Biochemist: A single tyrosine stands out from a helix in this site, near a loop and a stretch of exposed strands. The target is bacterial peptide deformylase, and the binder is a nanobody, numbered sequentially along its chain rather than by an antibody scheme.

The target sequence is: MNIALLGEDVLRQTAQAVEDFSDAGLAAFIAKLKQAMLAAGGIGIAAPQVFDPRAVMIIASKANERYPDAPDMLPVVMINPTIISCSPEMEKGWEGCLSVPKLRGLVPRHRQVTFSYQDEQGTEHCLTWQGFLARIFQHEYDHLTGKVWLDRVESMADVIAEEVYFSRLQANR

The starting nanobody is: QLQLVESGGGLVQAGGSMRLSCAASRNIGPYFMGWHRQAPGKQRELVAKIKGVNTDYADSVKGRFTISRDNTKNTVYLQMNSLKVEDTAVYYCAAYYLLQKKYYWGQGTQVTVSS

This is the structural model for those sequences.
């Protein structure tokens, strides 16, 4: 799968609802989307990042060299995700994504989000996540509303080259 | 093109009960589903809404009205108990798709509460 880069029209469009959960094409697409995320070492991906306009995303937090503090979890496929409520409390954290290569930014996100989604069978789930998982959810959810993490930074001074980010990470060990 | 069809309205005495139904033409999972009402000469107002298991109600109907859904039928219900004359209105089913900030409306069903 090709990754949509910042500037591609699909990254600025609002996602379309998934209506038909029995479609074999949907199941095949989700499998490919998961493979694309894992091959890139990502902890989340949204369908618009591979030129698909549907409201589909995957979150698969796992500690690795790019995200050493990420909590481990089994991958969660989220179809038609919807934020129900957010905490008033915000915190800044470093983010980057496949669609904005070579950059990282310090991004404010809500500390806690309550949301719903449908699984691959169309069954609804409602969860409340906090901290890093809440950050990943909000990051991927933004792709479904035509936003990227750059849209959320408070100042361009909070945006740095990814090499600088990793140098700082290494120095703080 | 999501379509919504209300049923169950009619005439009822004050203190009575009535259940409204809203059948959706497609999967309702992506939407905040809700009931709004409009009395003659008034603005349309939210009565109740539901997303998954989360519900919310207007203060004027709390404890008397219950919104629910049947996932197998793509149908949303409004159970209205202890009805008052002030509840007389056209009741509209609504679906709100938050990601695109778009409403879908039914045609409405009349509820008339007589004293």
């Amino acid at each position: 799968m090709n990754i949509a880069l910042l500037g591609e029209d699909v990254l600025r469009q609002t996602a379309q609802a998934v209506e038909d959960f029995s479609d074999a094409g949907l199941a095949a697409f989700i499998a490919k989307l998961k493979q694309a995320m894992l091959a890139a070492g990502g902890i989340g991906i949204a369908a618009p990042q591979v030129f698909d306009p549907r409201a589909v995303m995957i979150i698969a937090s796992k500690a690795n060299e790019r995200y050493p503090d990420a909590p481990d979890m089994l991958p969660v496929v989220m179809i038609n995700p919807t934020i129900i409520s957010c905490s008033p409390e915000m915190e800044k954290g470093w983010e980057g994504c496949l669609s904005v290569p070579k950059l990282r930014g310090l991004v404010p996100r809500h500390r806690q989000v309550t949301f719903s989604y449908q699984d691959e069978q169309g069954t609804e789930h409602c969860l409340t996540w906090q901290g890093f998982l809440a950050r990943i959810f909000q990051h991927e959810y933004d792709h479904l509303t035509g936003k990227v993490w750059l849209d959320r930074v408070e100042s361009m001074a909070d945006v740095i080259a990814e090499e600088v980010y990793f140098s700082r990470l290494q120095a703080n060990r | 093109q999501l379509q919504l069809v209300e049923s169950g309205g009619g005439l009822v005495q004050a203190g009575g009960s009535m259940r409204l139904s809203c059948a959706a033409s497609r999967n309702i999972g992506p939407y905040f589903m809700g009931w709004h009402r409009q009395a003659p000469g008034k603005q349309r107002e939210l009565v109740a809404k539901i997303k998954g298991v989360n519900t919310d109600y207007a203060d004027s109907v709390k404890g008397r009205f219950t919104i629910s859904r049947d996932n197998t039928k793509n149908t949303v219900y409004l159970q209205m108990n202890s009805l008052k004359v002030e509840d007389t209105a056209v009741y509209y089913c609504a679906a709100y798709y938050l990601l695109q900030k778009k409403y879908y409306w039914g045609q409405g069903t009349q509820v008339t509460v007589s004293s």

How do the two meet?

Structural biologist: Every structure and outcome here is computed rather than measured, so treat each as a plausible but untested prediction. The binder's CDR3 lies against that tyrosine, target Y141, and the target loop from T14 to A17. CDR1 reaches target E19, N80 and Q118, while CDR2 rests on the strands around target I84. Each mutant is compared with the parent, the best design up to that point.

Biochemist: What does N27R do in CDR1?

Structural biologist: It ranks far lower. In the parent, N27 hydrogen bonds to target Q118, whereas the arginine mutant has no reliable placement on the target. A long, charged side chain may fit poorly where a short amide sits.

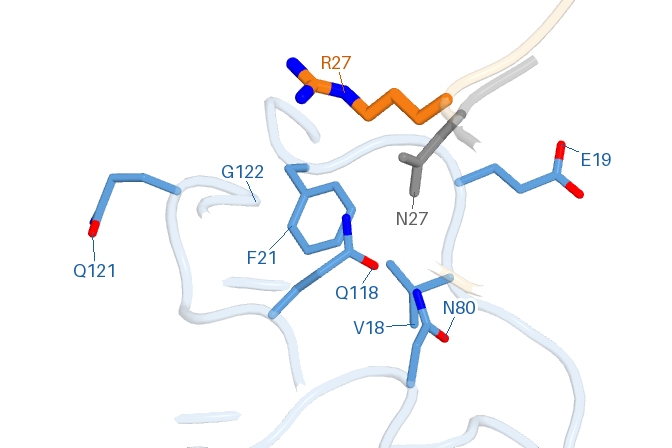
Binder substitution N27R, with the old side chain in gray, the new one in orange, and target residues including E19, F21 and Q118 in blue. Each close-up shows one of several predicted models, with close polar atoms joined by dashes; the text counts only contacts that most of the models share.

Biochemist: And N27D, which keeps the size of asparagine?

Structural biologist: Computed binding goes down sharply, and again the pose is uncertain. Aspartate cannot donate a hydrogen bond to target Q118 as asparagine can, and it adds a charge. Size alone therefore seems not to be the issue.

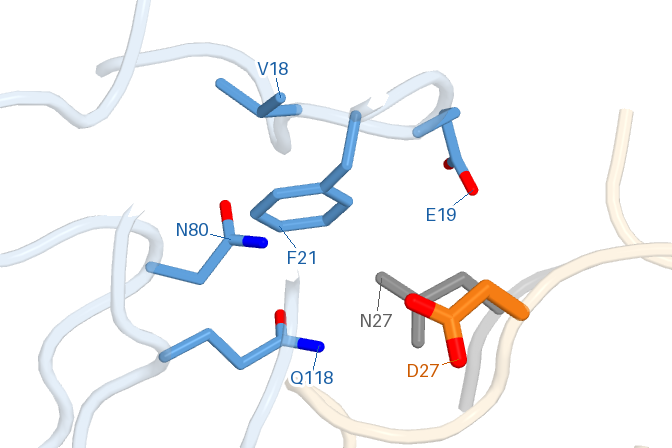
Binder N27D overlaid on the parent's pose, near target E19, N80 and Q118.

Biochemist: Over in CDR3, how does Q100Y fare?

Structural biologist: The calculation strongly disfavors it. Q100 hydrogen bonds to the backbone of target T14 and A15, and with tyrosine no dependable complex emerges. A rigid ring probably cannot bring its polar group to that backbone as a flexible side chain can.

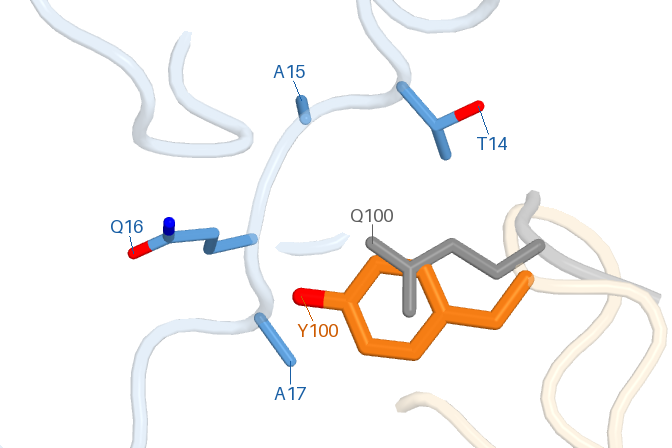
Binder Q100Y beside target T14, A15, Q16 and A17.

Biochemist: What about N27P+Y97R?

Structural biologist: The pair is predicted to weaken binding greatly. It removes the amide that bonds to target Q118, along with the CDR3 ring that lies on target A17 and hydrogen bonds to the backbone of A15 and A17. The mutant's placement is unreliable, and I cannot divide the blame between the substitutions.

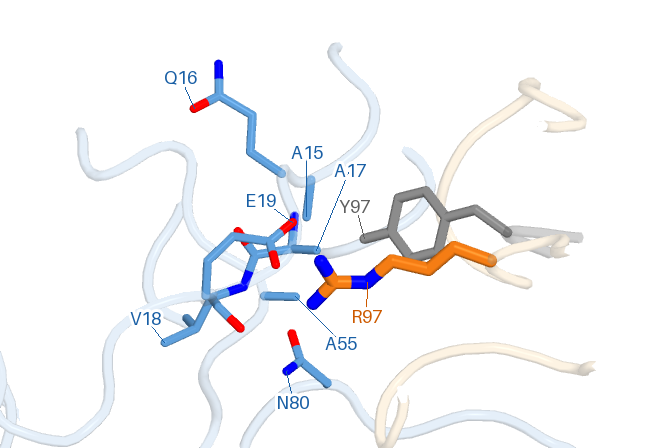
Binder Y97R overlaid on the parent's pose, with target A15, Q16 and A17.

Biochemist: Back in CDR1, what happens with P30T?

Structural biologist: This mutant ranks far below the parent. P30 nestles against target A17 and N80, and the threonine version finds no convincing pose. Proline offers a compact nonpolar surface and restrains the backbone, so both packing and loop shape may suffer.

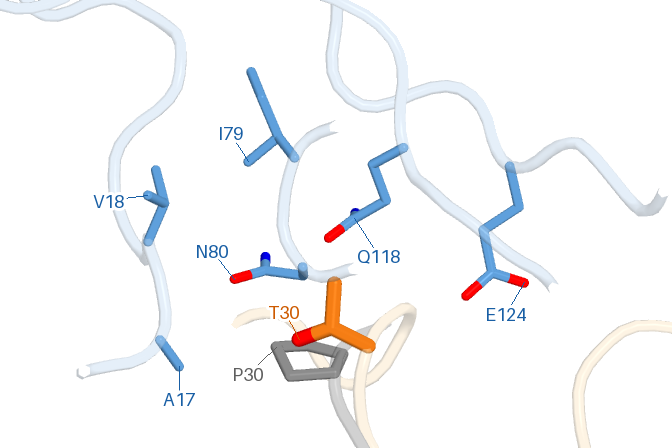
Binder P30T overlaid on the parent's pose, among target A17, V18 and N80.

Biochemist: How about N27K?

Structural biologist: It is heavily disfavored by the calculation. The pose is too uncertain to say what replaces the bond to target Q118. Since either charge fares badly at binder position 27, this parent seems to prefer a neutral residue there.

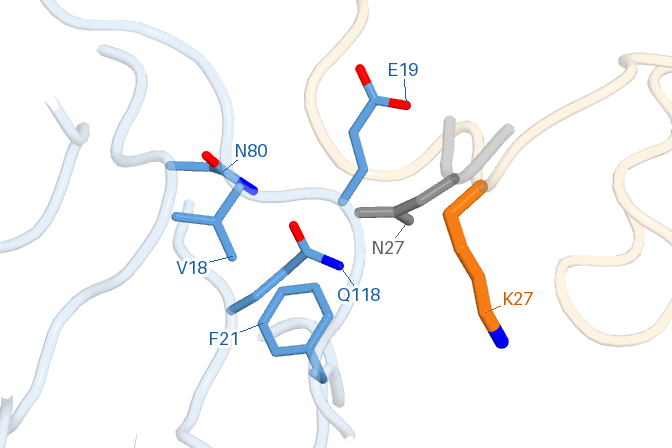
Binder N27K near target E19, F21 and Q118.

Biochemist: What comes of R26Y+G29L, both in CDR1?

Structural biologist: A large drop in computed binding. In the parent, R26 leans on target E19, and G29 only grazes target Q118 and E124. The mutant gives no trustworthy contacts to compare, and either substitution could be responsible. The starting design is still the parent.

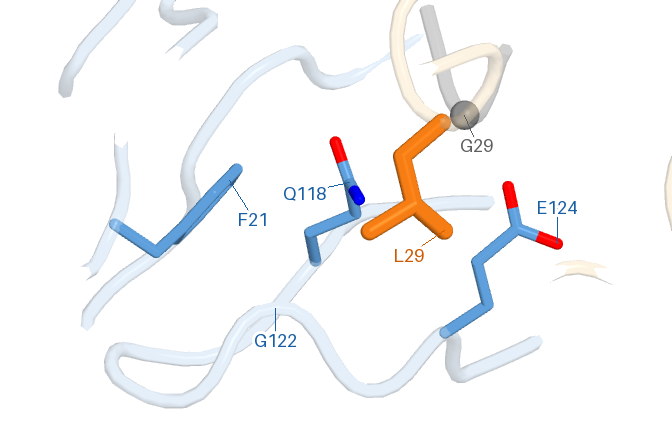
Binder G29L overlaid on the parent's pose, with target Q118, G122 and E124.

Biochemist: And L99I, swapping one isomer for another in CDR3?

Structural biologist: It ranks far higher and becomes the parent. Leucine rests against target Y141. Isoleucine keeps that contact and also reaches target T14, A15 and L144. Its branch sits closer to the backbone, which apparently lets the same nonpolar volume fill the space between the target's loop and helix more snugly.

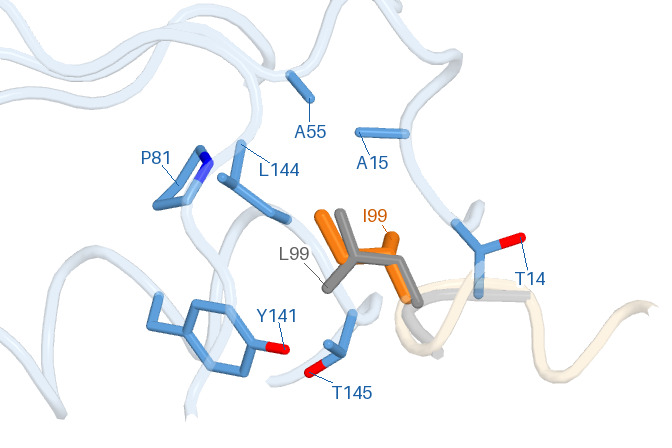
Binder L99I among target T14, A15, Y141 and L144.

Biochemist: With I99 in place, what does G29L do alone?

Structural biologist: Computed binding falls steeply, so this mutant is set aside. Leucine does press against target Q118 and E124, which glycine hardly reaches, but over in CDR3, binder Q100 loses its hydrogen bond to the backbone of target T14. In this parent, the added bulk may shift how the whole nanobody sits.

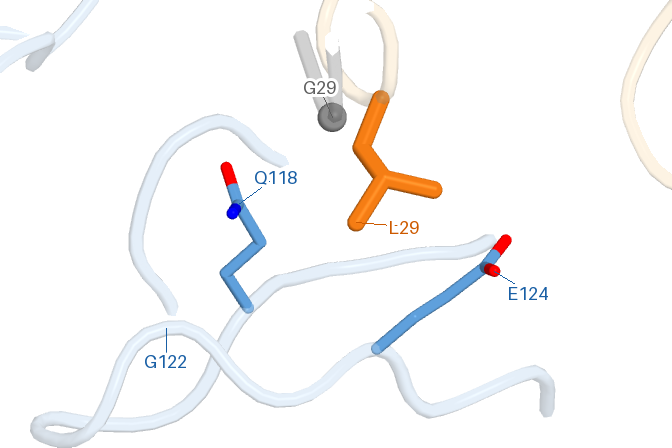
Binder G29L facing target Q118, G122 and E124.

Biochemist: Turning to CDR2, how does G52A+N54I compare?

Structural biologist: It is favored by the calculation, and both substitutions are carried forward. G52 only brushes target E124, whereas A52 sits against E124 and C126. I54 keeps asparagine's contact with target I84 and adds C126. Elsewhere, binder F32 gains contact with target I84, and binder N71 loses a hydrogen bond to target E124. Nonpolar side chains plausibly suit the greasy patch formed by I84 and C126, though neither substitution can be credited separately.

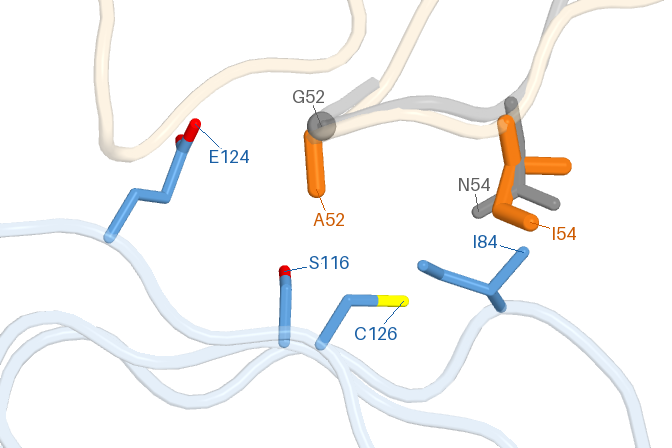
Binder G52A+N54I with target I84, S116, E124 and C126.

Biochemist: What about G29L+V53D on that background?

Structural biologist: The combination is predicted to strengthen binding, and it becomes the parent. L29 again lies against target Q118 and E124. In CDR2, V53 touches target C126, while D53 has no lasting target contact. Binder N27 also gives up its hydrogen bond to target Q118, and binder K51 a salt bridge with target E124.

Those contacts do not readily explain the gain. G29L is disfavored alone in the earlier parent, so its effect may depend on D53, on A52 and I54, or on all of them.

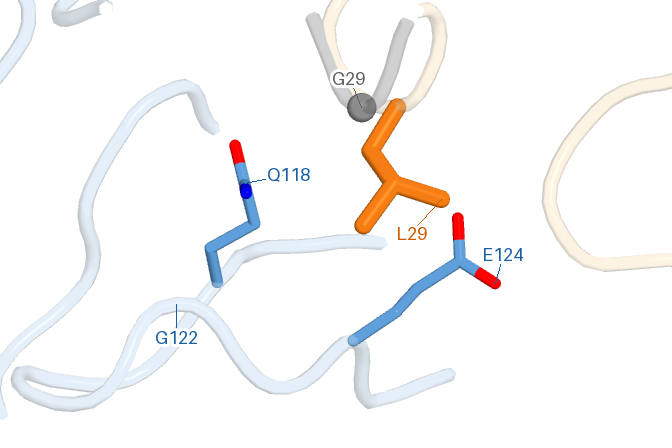
Binder G29L, from G29L+V53D, beside target Q118, G122 and E124.

Biochemist: How does I54V+L98A turn out?

Structural biologist: The ranking is about the same, and the parent stays. Valine still covers target I84, as isoleucine does. In CDR3, L98 rests on target T82, while alanine only skims T82 and Y141. Unless the two effects cancel, neither position seems to need its full bulk.

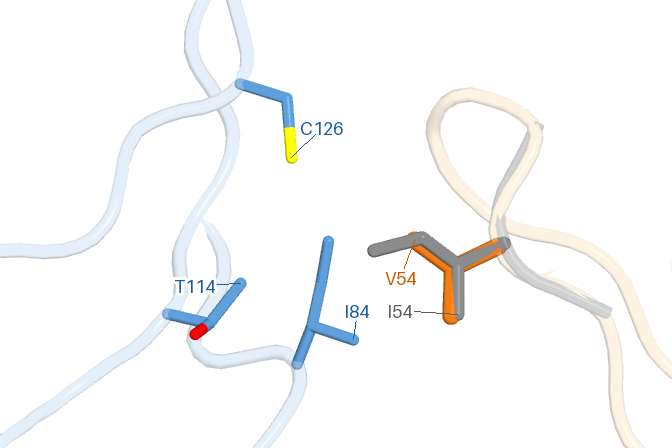
Binder I54V with target I84, T114 and C126.

Biochemist: And I54W+I99Y?

Structural biologist: That mutant ranks much lower. Tryptophan stays on target I84. In this parent, I99 touches target T14, A15, Y141, L144 and T145. Tyrosine keeps the helix contacts but trades T14 and A15 for target A55 and a hydrogen bond to the backbone of P81. Meanwhile, binder Y31 loses its hydrogen bond to target E19, and binder Q100 loses both its bond and its packing at target T14. The larger rings may push the binder off the target loop, although their effects are not separated here.

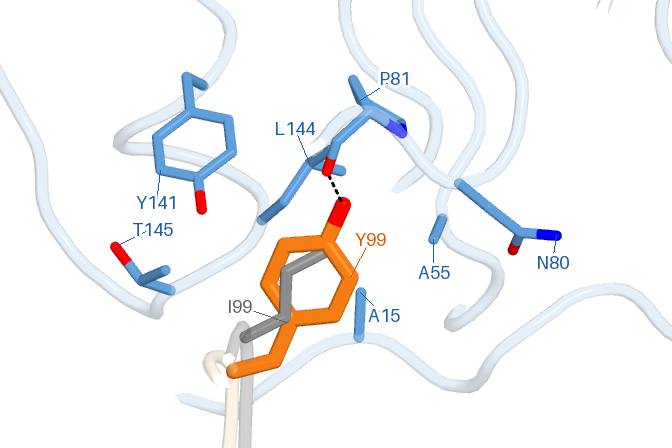
Binder I99Y among target A55, P81, Y141, L144 and T145.

Biochemist: What does I99F do by itself?

Structural biologist: It is predicted to weaken binding by a wide margin. Phenylalanine keeps target A15, Y141, L144 and T145, but exchanges T14 for A55. Binder Q100 again loses its bond to the target T14 backbone, and binder F32 and L98 come away from target I84 and T82, respectively. An aromatic ring at position 99 is thus enough to do harm, probably because it is too large to fit without displacing its neighbors.

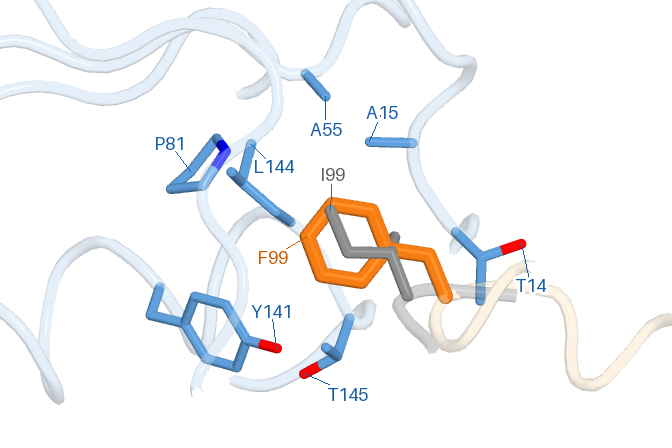
Binder I99F among target T14, A15, A55 and Y141.

Biochemist: What is the result of Y97F+Q100R?

Structural biologist: Computed binding is essentially unchanged, so the parent is kept. Without the hydroxyl, F97 loses the hydrogen bonds to the backbone of target A15 and A17, but its ring lies on Q16 and A17. R100 preserves glutamine's backbone bonds and packing at target T14 and A15, adding a bond to the T14 side chain and contact with Q16. Binder P30 slips off target A17. Gains and losses may offset each other, and arginine, a flexible donor, appears able to do glutamine's job.

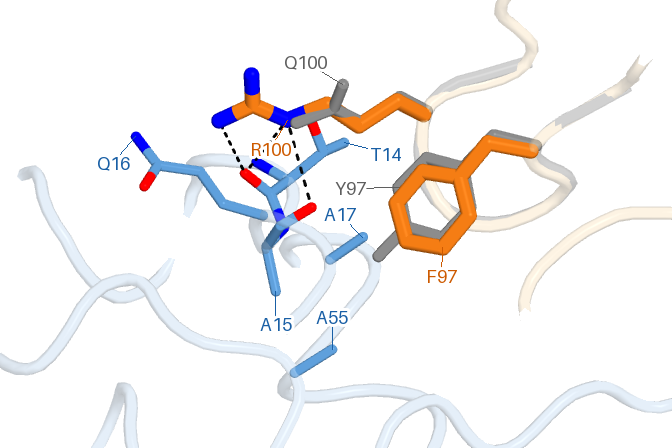
Binder Y97F+Q100R along target T14, A15, Q16 and A17.

Biochemist: Which design ranks highest overall?

Structural biologist: The one carrying G29L+G52A+V53D+N54I+L99I. It ranks far above the start, and its interface is predicted with confidence.

Its sequence is: QLQLVESGGGLVQAGGSMRLSCAASRNILPYFMGWHRQAPGKQRELVAKIKADITDYADSVKGRFTISRDNTKNTVYLQMNSLKVEDTAVYYCAAYYLIQKKYYWGQGTQVTVSS

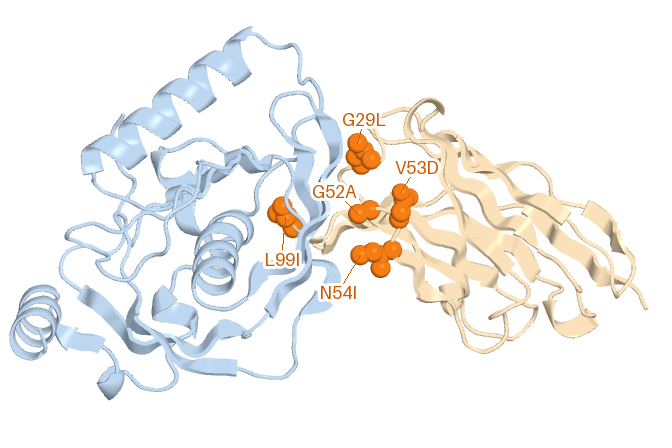
The whole final complex, with the target in pale blue, the binder in pale orange, and side chains that differ from the start as orange spheres.

Biochemist: So what does this target want from a binder?

Structural biologist: Most clearly, the predictions favor isoleucine at binder position 99, wedged between target T14 and A15 and the helix bearing Y141. Beside it, they favor a flexible hydrogen bond donor at 100, either glutamine or, at least alongside F97, arginine. Every mutant that loses this residue's bond to the target T14 backbone ranks far lower. An aromatic ring at binder 97 and proline at 30 cover target A17, while binder Y31 bonds to target E19.

On the strands, the calculation favors modest nonpolar side chains over target C126 and I84: alanine at binder 52, with isoleucine or perhaps valine at 54. Binder F32 and K51 cover target T82 and I84, K51 bonds to target S116, and framework R69 pairs with target E124, although no mutant tests those positions. Binder L29 is favored only in company with the CDR2 substitutions.

The predictions argue against aromatic rings at binder 99, tyrosine at 100, threonine at 30 and, at least in the starting design, either charge at 27. They favor added packing where it leaves the binder's hold on the target loop's backbone intact.